A binder for this site on the DUF2188 domain-containing protein from Halieaceae had to contend with mixed chemistry: acidic helical residues, basic strands and loops, and nonpolar side chains among them.

Target sequence: MTDVYVVRNQLGHYWGKGKAWADGSDPRSVARFRHEDEAVNTLFELSSRDIELRGEVLAVTLSERGEPQVTPSDHPLPQEPEEDDEDAAAASGEDALSS

Starting antibody Fv: VH: DVQLQESGPSLVKPSQTLSLTCSVTGDSVSSSSWSWIRKFPGNRLEYMGYVGFFGGTNYNPSLKSRISITRDTSKNQYYLDLNSVTTEDTATYYCANLLDFYWGQGTLVTVSA VL: DIVLTQSPATLSVTPGNSVSLSCRASQSVSNILHWYQQKSHESPRLLIKYASMRESGIPSRFSGSGSGTDFTLSINSVETEDFGMYFCQQENTKPPTFGGGTKLEIK

Folding the sequences together gives this model.
Amino acid sequence: MTDVYVVRNQLGHYWGKGKAWADGSDPRSVARFRHEDEAVNTLFELSSRDIELRGEVLAVTLSERGEPQVTPSDHPLPQEPEEDDEDAAAASGEDALSS
Amino acid sequence: DVQLQESGPSLVKPSQTLSLTCSVTGDSVSSSSWSWIRKFPGNRLEYMGYVGFFGGTNYNPSLKSRISITRDTSKNQYYLDLNSVTTEDTATYYCANLLDFYWGQGTLVTVSA
Amino acid sequence: DIVLTQSPATLSVTPGNSVSLSCRASQSVSNILHWYQQKSHESPRLLIKYASMRESGIPSRFSGSGSGTDFTLSINSVETEDFGMYFCQQENTKPPTFGGGTKLEIK
Repeated sequence: MTDVYVVRNQLGHYWGKGKAWADGSDPRSVARFRHEDEAVNTLFELSSRDIELRGEVLAVTLSERGEPQVTPSDHPLPQEPEEDDEDAAAASGEDALSS
Repeated sequence: DVQLQESGPSLVKPSQTLSLTCSVTGDSVSSSSWSWIRKFPGNRLEYMGYVGFFGGTNYNPSLKSRISITRDTSKNQYYLDLNSVTTEDTATYYCANLLDFYWGQGTLVTVSA
Repeated sequence: DIVLTQSPATLSVTPGNSVSLSCRASQSVSNILHWYQQKSHESPRLLIKYASMRESGIPSRFSGSGSGTDFTLSINSVETEDFGMYFCQQENTKPPTFGGGTKLEIK
């Protein structure tokens, strides 16, 4: 199996494609880097923006469908202000397009 | 689905700058690394460089300081500028995401006086 | 840069026969080697990723094998739509590099 790299913080969350931390429950939302130095540079940039970040770069394997095999965090994401009721009504539905 | 489409001039004069645009749909240009690849007459492919997650770049050393790859996240586009072109830069230029294997259709750019 | 050497440069085959295309890397690229098909006037089409994983939608007559420095793309029972160029590509080591290609043509 091959490796890609991901960035994980002290809460076990993964830096996501949406420029936000993700808990790893949907591996497609996790940002992936082919090379370690790309992930390290990303971690440095994130650290410059958050002095409390204690992150790490992890090598992970891809599933047969090409998705990173990450362990979902048991620490909840801070769920914030998408606006109380807004679009969100649909956004977090169960749309999961792939199982 | 993700689609990439190149656009720009098909003819550029020597010593000018070759400038191309890649329009991305179906994914965000800020969510991955996005590359330019070119294919010369004779079928040789050359990786040119990428622009990454926070806008940082990585370029093939063979292109030295002639290349610049930039992006505009509000338009969901990224760009190639190749300075001081010669006829040896005549090639079909592709935008691509090599991590997820997306390729544009390619655009032939001829450098000729 | 890692050099990928593809052989043969041209392979003439009668439809229905099977062929193997070789890609040899100048140093190990682990399994981070991909195979593309490119027909005239088209963009590259991914066939095999990570040495042996066939992309969704690619016919089962295509298969890939190898790791490290020696890789093979096999096409069982070549069909007329298979004629064109085939490239290998590595991403183990920057910069990504491509092989010089094998042209598959009708005999």

HC and LC denote the binder's heavy and light chains, each numbered sequentially; residues without either label belong to the target. All structures and outcomes were computed from predicted interfaces, not measured. Each trial was compared with the working design, the best so far, and edits were carried forward only where stated.

## Trial 1: HC 99

HC p.Leu99Ile, in CDR-H3, underperformed in silico. The leucine had rested against Arg32 and Arg34, whereas the variant could not be placed reliably. Isoleucine is similar in size but branches nearer the backbone, so shape may have mattered here.

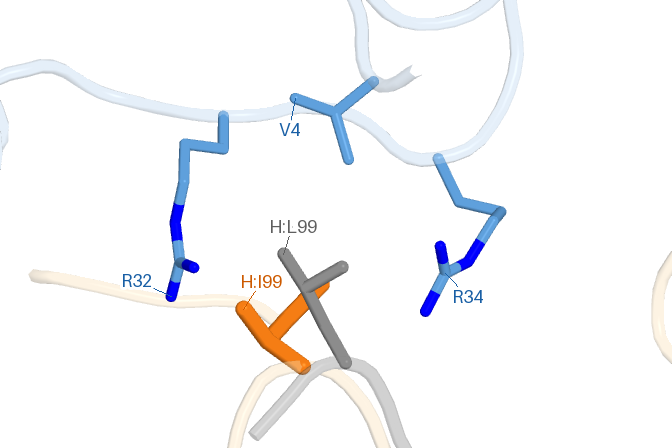
HC p.Leu99Ile near Arg32 and Arg34, with the old side chain gray, the new one orange and target residues blue. Throughout, dashed lines are the polar contacts of just the one model drawn; some don't hold up in repeat predictions, and the text doesn't count them.

## Trial 2: HC 31, HC 99 and LC 53

Together, HC p.Ser31Tyr, HC p.Leu99Phe and LC p.Met53Leu weakened the modelled interaction. The original residues had touched Lys17, the Arg32/Arg34 pair and Glu64, respectively. No dependable binding arrangement emerged, and the loss could not be assigned to any one edit.

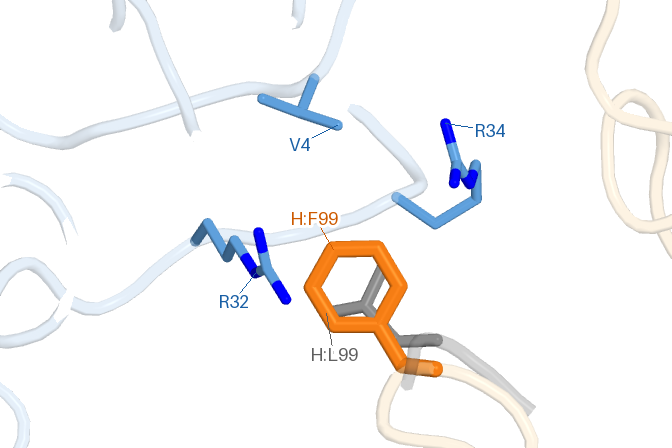
HC p.Leu99Phe with Val4, Arg32 and Arg34.

## Trial 3: HC 53

With HC p.Phe53Leu, in CDR-H2, the design was less likely to bind, by the model. The ring had lain against Trp15, Lys17, Ala31 and Phe33. The variant's placement was uncertain, but leucine probably offered too little flat surface for this partly aromatic patch.

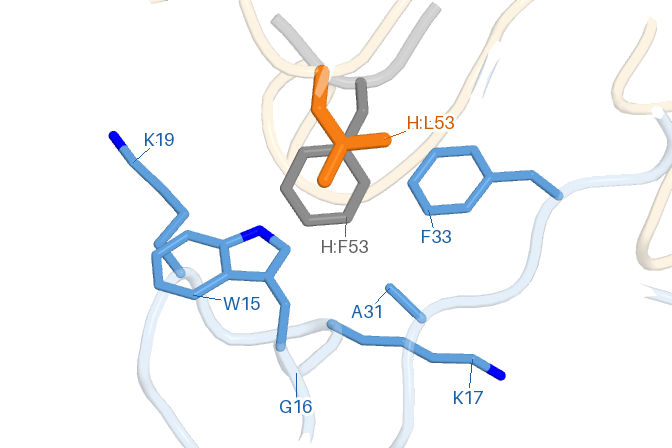
HC p.Phe53Leu among Trp15, Lys17, Ala31 and Phe33.

## Trial 4: LC 32

LC p.Ile32Leu, in CDR-L1, gave a weaker modelled interaction. The isoleucine had packed against Arg34, and the variant yielded no trustworthy complex. Since the two residues are isomers, branching was a likelier cause than hydrophobicity.

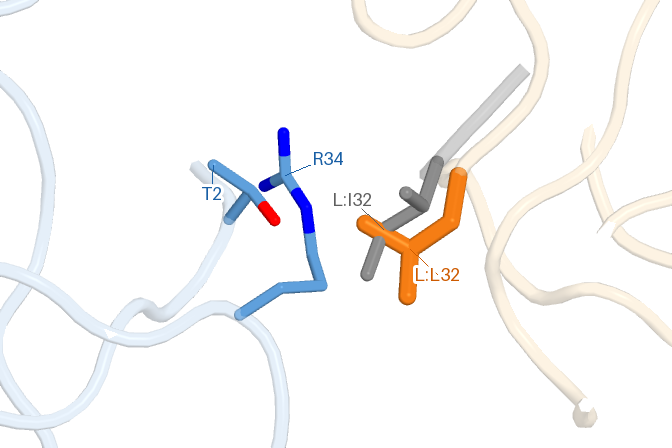
LC p.Ile32Leu with Thr2 and Arg34.

## Trial 5: HC 50

HC p.Tyr50Trp, in CDR-H2, underperformed the working design in silico. Tyrosine had both contacted Glu38 and hydrogen-bonded to it. The new complex was poorly defined; a bulky, rigid indole may have been unable to present its own donor to that carboxylate.

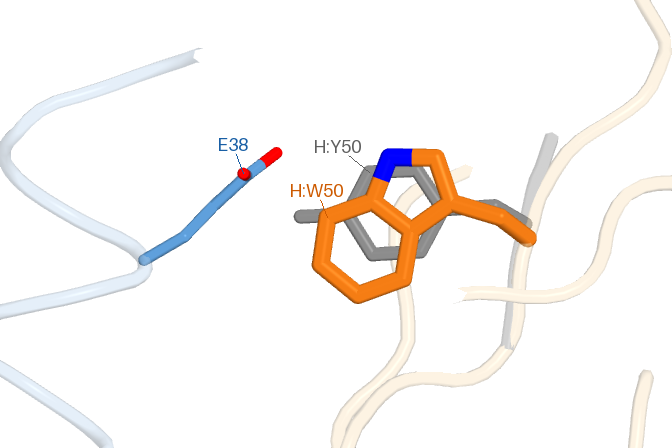
HC p.Tyr50Trp beside Glu38.

## Trial 6: HC 56

HC p.Gly56Leu, in CDR-H2, made the modelled interaction much stronger. Glycine had held no lasting contact, while leucine reached Asn41 on the target helix. The added side chain probably covered helical surface that had been left open. This edit entered the working design.

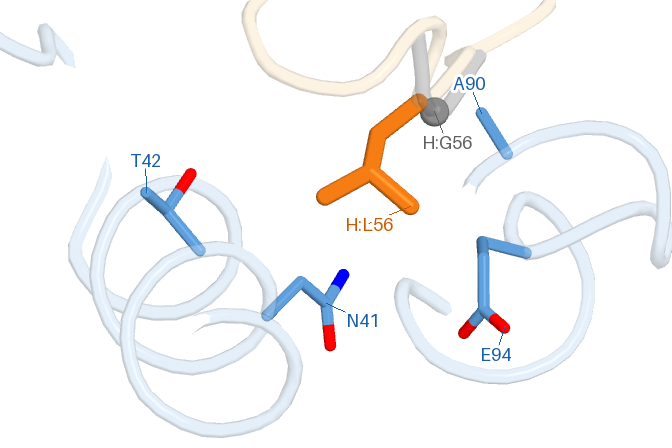
HC p.Gly56Leu near Asn41 and Thr42.

## Trial 7: HC 31

HC p.Ser31Gln, in CDR-H1, left the design far less likely to bind, by the model. Glutamine retained serine's contact with Lys17 and also reached Gly18, though without a hydrogen bond. Broader contact was therefore no guarantee of improvement, and the contacts did not explain so large a loss.

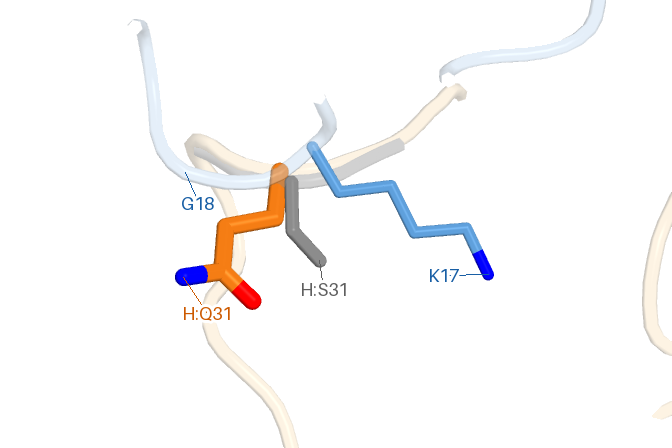
HC p.Ser31Gln with Lys17 and Gly18.

## Trial 8: HC 50, HC 100 and LC 31

The combination of HC p.Tyr50Leu, HC p.Asp100Glu and LC p.Asn31Val underperformed in silico. HC Leu50 only grazed Glu38 and could not hydrogen-bond to it. HC Glu100 formed a salt bridge with Lys17 in place of Arg32, and LC Val31 lost the asparagine's contact with Met1. The binder also shifted, and HC Phe54 left Trp15. Any of these changes could have contributed.

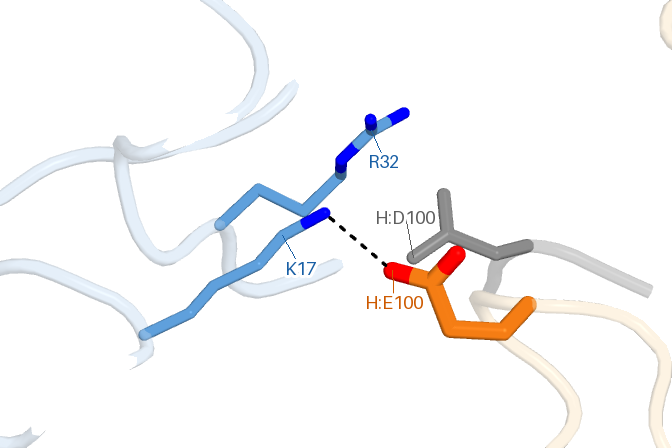
HC p.Asp100Glu with Lys17 and Arg32.

## Trial 9: HC 54

The modelled interaction became much weaker with HC p.Phe54Val, in CDR-H2. Phenylalanine had contacted Trp15, Thr42, Glu45, Leu46, Arg49 and Glu86, with a backbone hydrogen bond to the last. The variant had no reliable placement, and valine was presumably too short to span this surface.

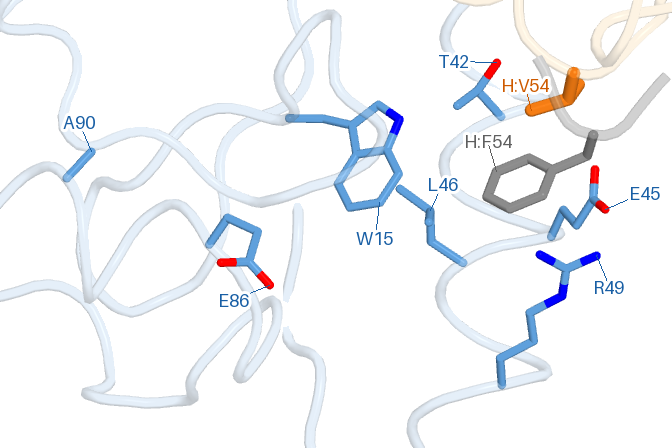
HC p.Phe54Val with Trp15, Thr42, Glu45, Leu46 and Arg49.

## Trial 10: HC 50, HC 100 and LC 93

A variant carrying HC p.Tyr50Asp, HC p.Asp100Thr and LC p.Thr93Asn underperformed by a wide margin in silico, and its position on the target was unresolved. The edits put an acid where tyrosine had bonded to Glu38, removed the charge paired with Arg32, and altered a residue that had brushed His35. Repulsion and lost pairing were plausible causes, but neither was isolated.

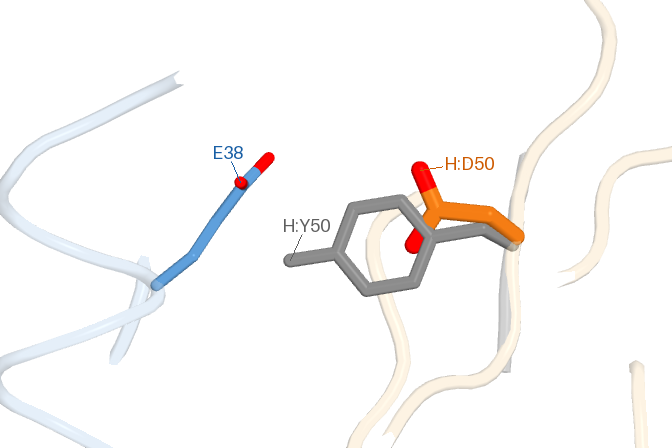
HC p.Tyr50Asp beside Glu38.

## Trial 11: HC 55

HC p.Gly55Asp, in CDR-H2, outperformed the working design in silico. Glycine had only skimmed Ala90, and aspartate made no persistent target contact, but neighbouring HC Leu56 now also touched Glu45. The benefit may have been indirect, through the conformation of the loop. The edit was retained.

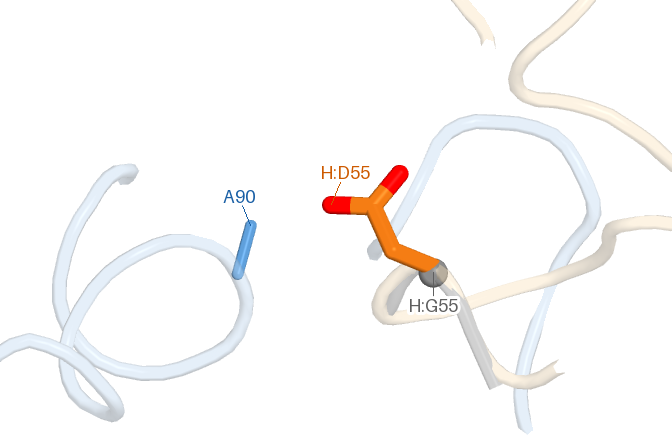
HC p.Gly55Asp with Ala90.

## Trial 12: HC 100

HC p.Asp100Trp, in CDR-H3, made binding less likely, by the model. Tryptophan lay against Lys17 and Arg32, but the salt bridge to Arg32 was gone. Aromatic contact apparently did not replace charge pairing in this basic region.

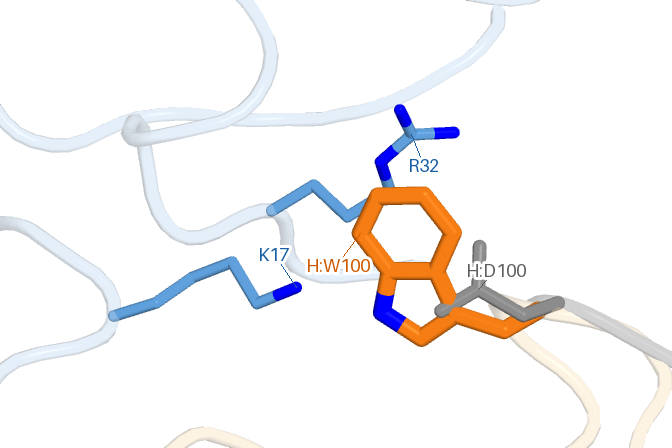
HC p.Asp100Trp with Lys17 and Arg32.

## Trial 13: HC 54, HC 100 and LC 92

HC p.Phe54Arg, HC p.Asp100Gly and LC p.Asn92Tyr jointly produced a much weaker modelled interaction, with no credible docking arrangement. A cation replaced the ring beside Leu46 and Arg49, Arg32 lost its acidic partner, and a marginal neighbour of His35 grew larger. Their separate effects remained unknown.

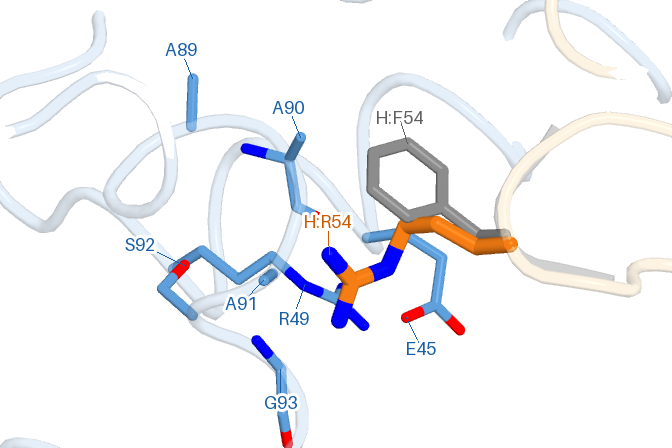
HC p.Phe54Arg near Glu45 and Arg49.

## Trial 14: HC 54, LC 49 and LC 93

With HC p.Phe54Tyr, LC p.Lys49Leu and LC p.Thr93Leu, the design was much less likely to bind, by the model. Framework residue LC Lys49 and CDR-L3 residue LC Thr93 had made only glancing contact with Glu64 and His35, respectively, whereas HC Phe54 had packed broadly against the helix and Trp15. The variant could not be positioned with confidence, and this trial alone did not separate the edits.

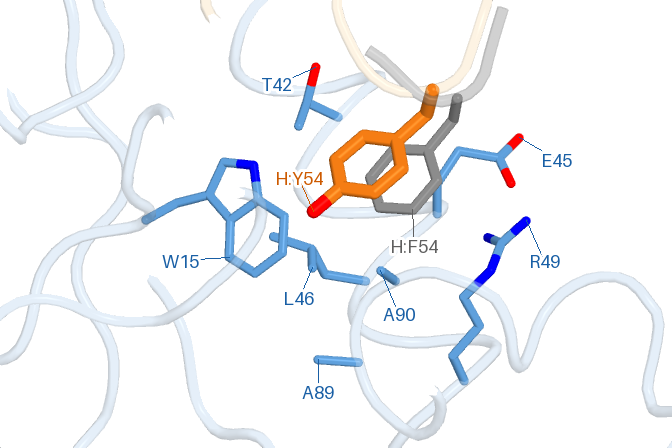
HC p.Phe54Tyr with Trp15, Thr42, Glu45, Leu46 and Arg49.

## Trial 15: HC 54

On its own, HC p.Phe54Tyr greatly underperformed in silico, again without a well-defined complex. This edit was thus sufficient for a loss like the preceding one. Tyrosine adds only a hydroxyl, which suggested that the surface around Trp15 and Leu46 lacked either room or a bonding partner for it.

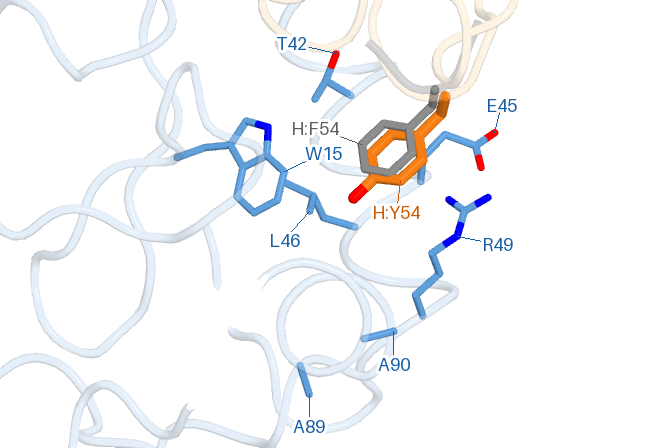
HC p.Phe54Tyr near Trp15, Leu46 and Arg49.

## Trial 16: LC 91

LC p.Glu91Tyr, in CDR-L3, sharply weakened the modelled interaction. Tyrosine touched Arg34 and His35 but lost the glutamate's salt bridge to Arg34 and backbone hydrogen bond to His35. LC Tyr50 also stopped packing against Arg34, as did LC Met53 against Glu64. New bonds from HC Asp100 to Lys17 and from the LC Asn92 backbone to His35 did not compensate, suggesting that the original charge pair helped seat the light chain.

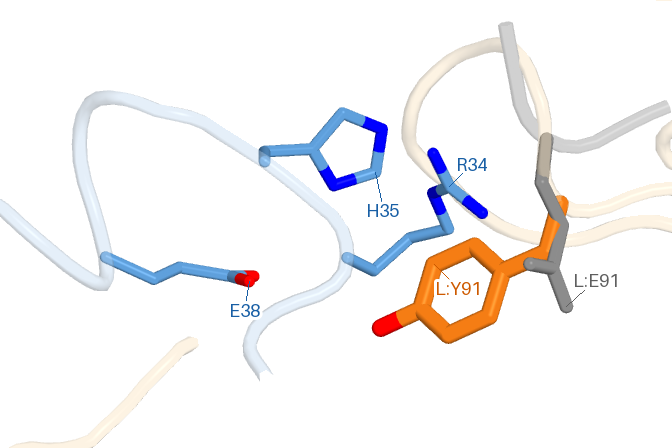
LC p.Glu91Tyr with Arg34, His35 and Glu38.

## Trial 17: HC 31, HC 50 and LC 53

Combining HC p.Ser31Asp, HC p.Tyr50Lys and LC p.Met53Arg made the design more likely to bind, by the model. HC Asp31 stayed against Lys17 and added a hydrogen bond to the Gly18 backbone. HC Lys50 exchanged tyrosine's hydrogen bond and packing with Glu38 for a salt bridge. LC Arg53, in CDR-L2, kept the Glu64 contact, paired with Asp3 and hydrogen-bonded to the backbone of Leu62 and Ser63. HC Ser30 lost contact with Lys19.

Each new charge faced an opposite one, a plausible basis for the gain, although no single edit could be credited. All three were carried forward.

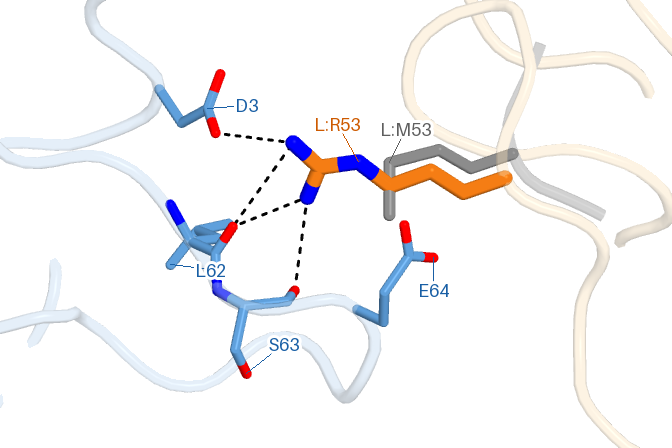
LC p.Met53Arg with Asp3, Leu62, Ser63 and Glu64.

## Trial 18: HC 54

In this newer background, HC p.Phe54Val underperformed heavily in silico. Valine kept Thr42 and Glu45 but did not reach Leu46 or Arg49, supporting the earlier inference that it was too short. Elsewhere, HC Leu99 lost Arg34 and LC Arg53 lost its bond to the Ser63 backbone.

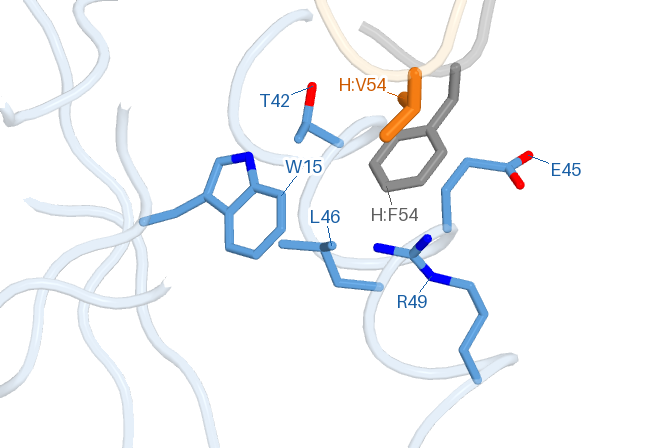
HC p.Phe54Val with Thr42, Glu45, Leu46 and Arg49.

## What the predictions favored

The best design came from trial 17 and combined HC p.Ser31Asp, p.Tyr50Lys, p.Gly55Asp and p.Gly56Leu with LC p.Met53Arg. It far outperformed the starting design in silico, and its interface was predicted with confidence.

Final Fv: VH: DVQLQESGPSLVKPSQTLSLTCSVTGDSVSDSSWSWIRKFPGNRLEYMGKVGFFDLTNYNPSLKSRISITRDTSKNQYYLDLNSVTTEDTATYYCANLLDFYWGQGTLVTVSA VL: DIVLTQSPATLSVTPGNSVSLSCRASQSVSNILHWYQQKSHESPRLLIKYASRRESGIPSRFSGSGSGTDFTLSINSVETEDFGMYFCQQENTKPPTFGGGTKLEIK

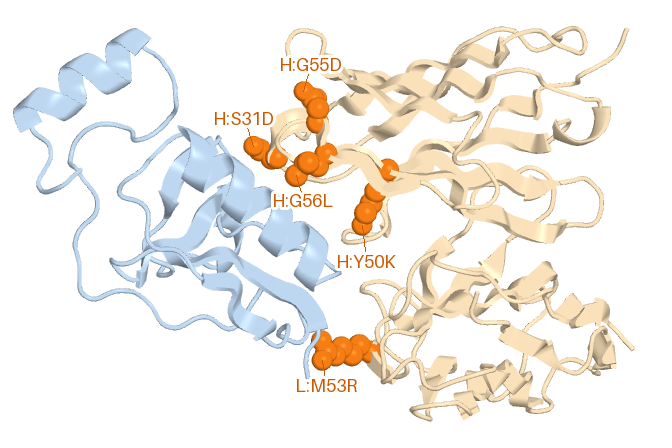
The whole final complex, with the target pale blue, the binder pale orange and side chains that differ from the start as orange spheres.

The predictions favored closely fitted nonpolar side chains: HC Phe53 against Trp15, Ala31 and Phe33; HC Phe54 along the helix from Thr42 to Arg49; HC Leu56 on Asn41; and HC Leu99 and LC Ile32 against Arg34. HC Asp55 helped without a steady contact of its own.

Around these, they favored complementary charges, with LC Glu91 facing Arg34 and HC Asp100 facing Arg32. HC Asp31 near Lys17, HC Lys50 at Glu38 and LC Arg53 at Asp3 were supported only as a set. LC Tyr50 on Arg34 and LC Lys94 at Asp37 and Glu38 also contributed contacts but were never varied.

The predictions argued against shrinking either phenylalanine, adding a hydroxyl at HC 54, swapping leucine and isoleucine beside Arg34, placing glutamine at HC 31 or tryptophan at HC 50, and trading the salt bridges to Arg32 and Arg34 for aromatic bulk.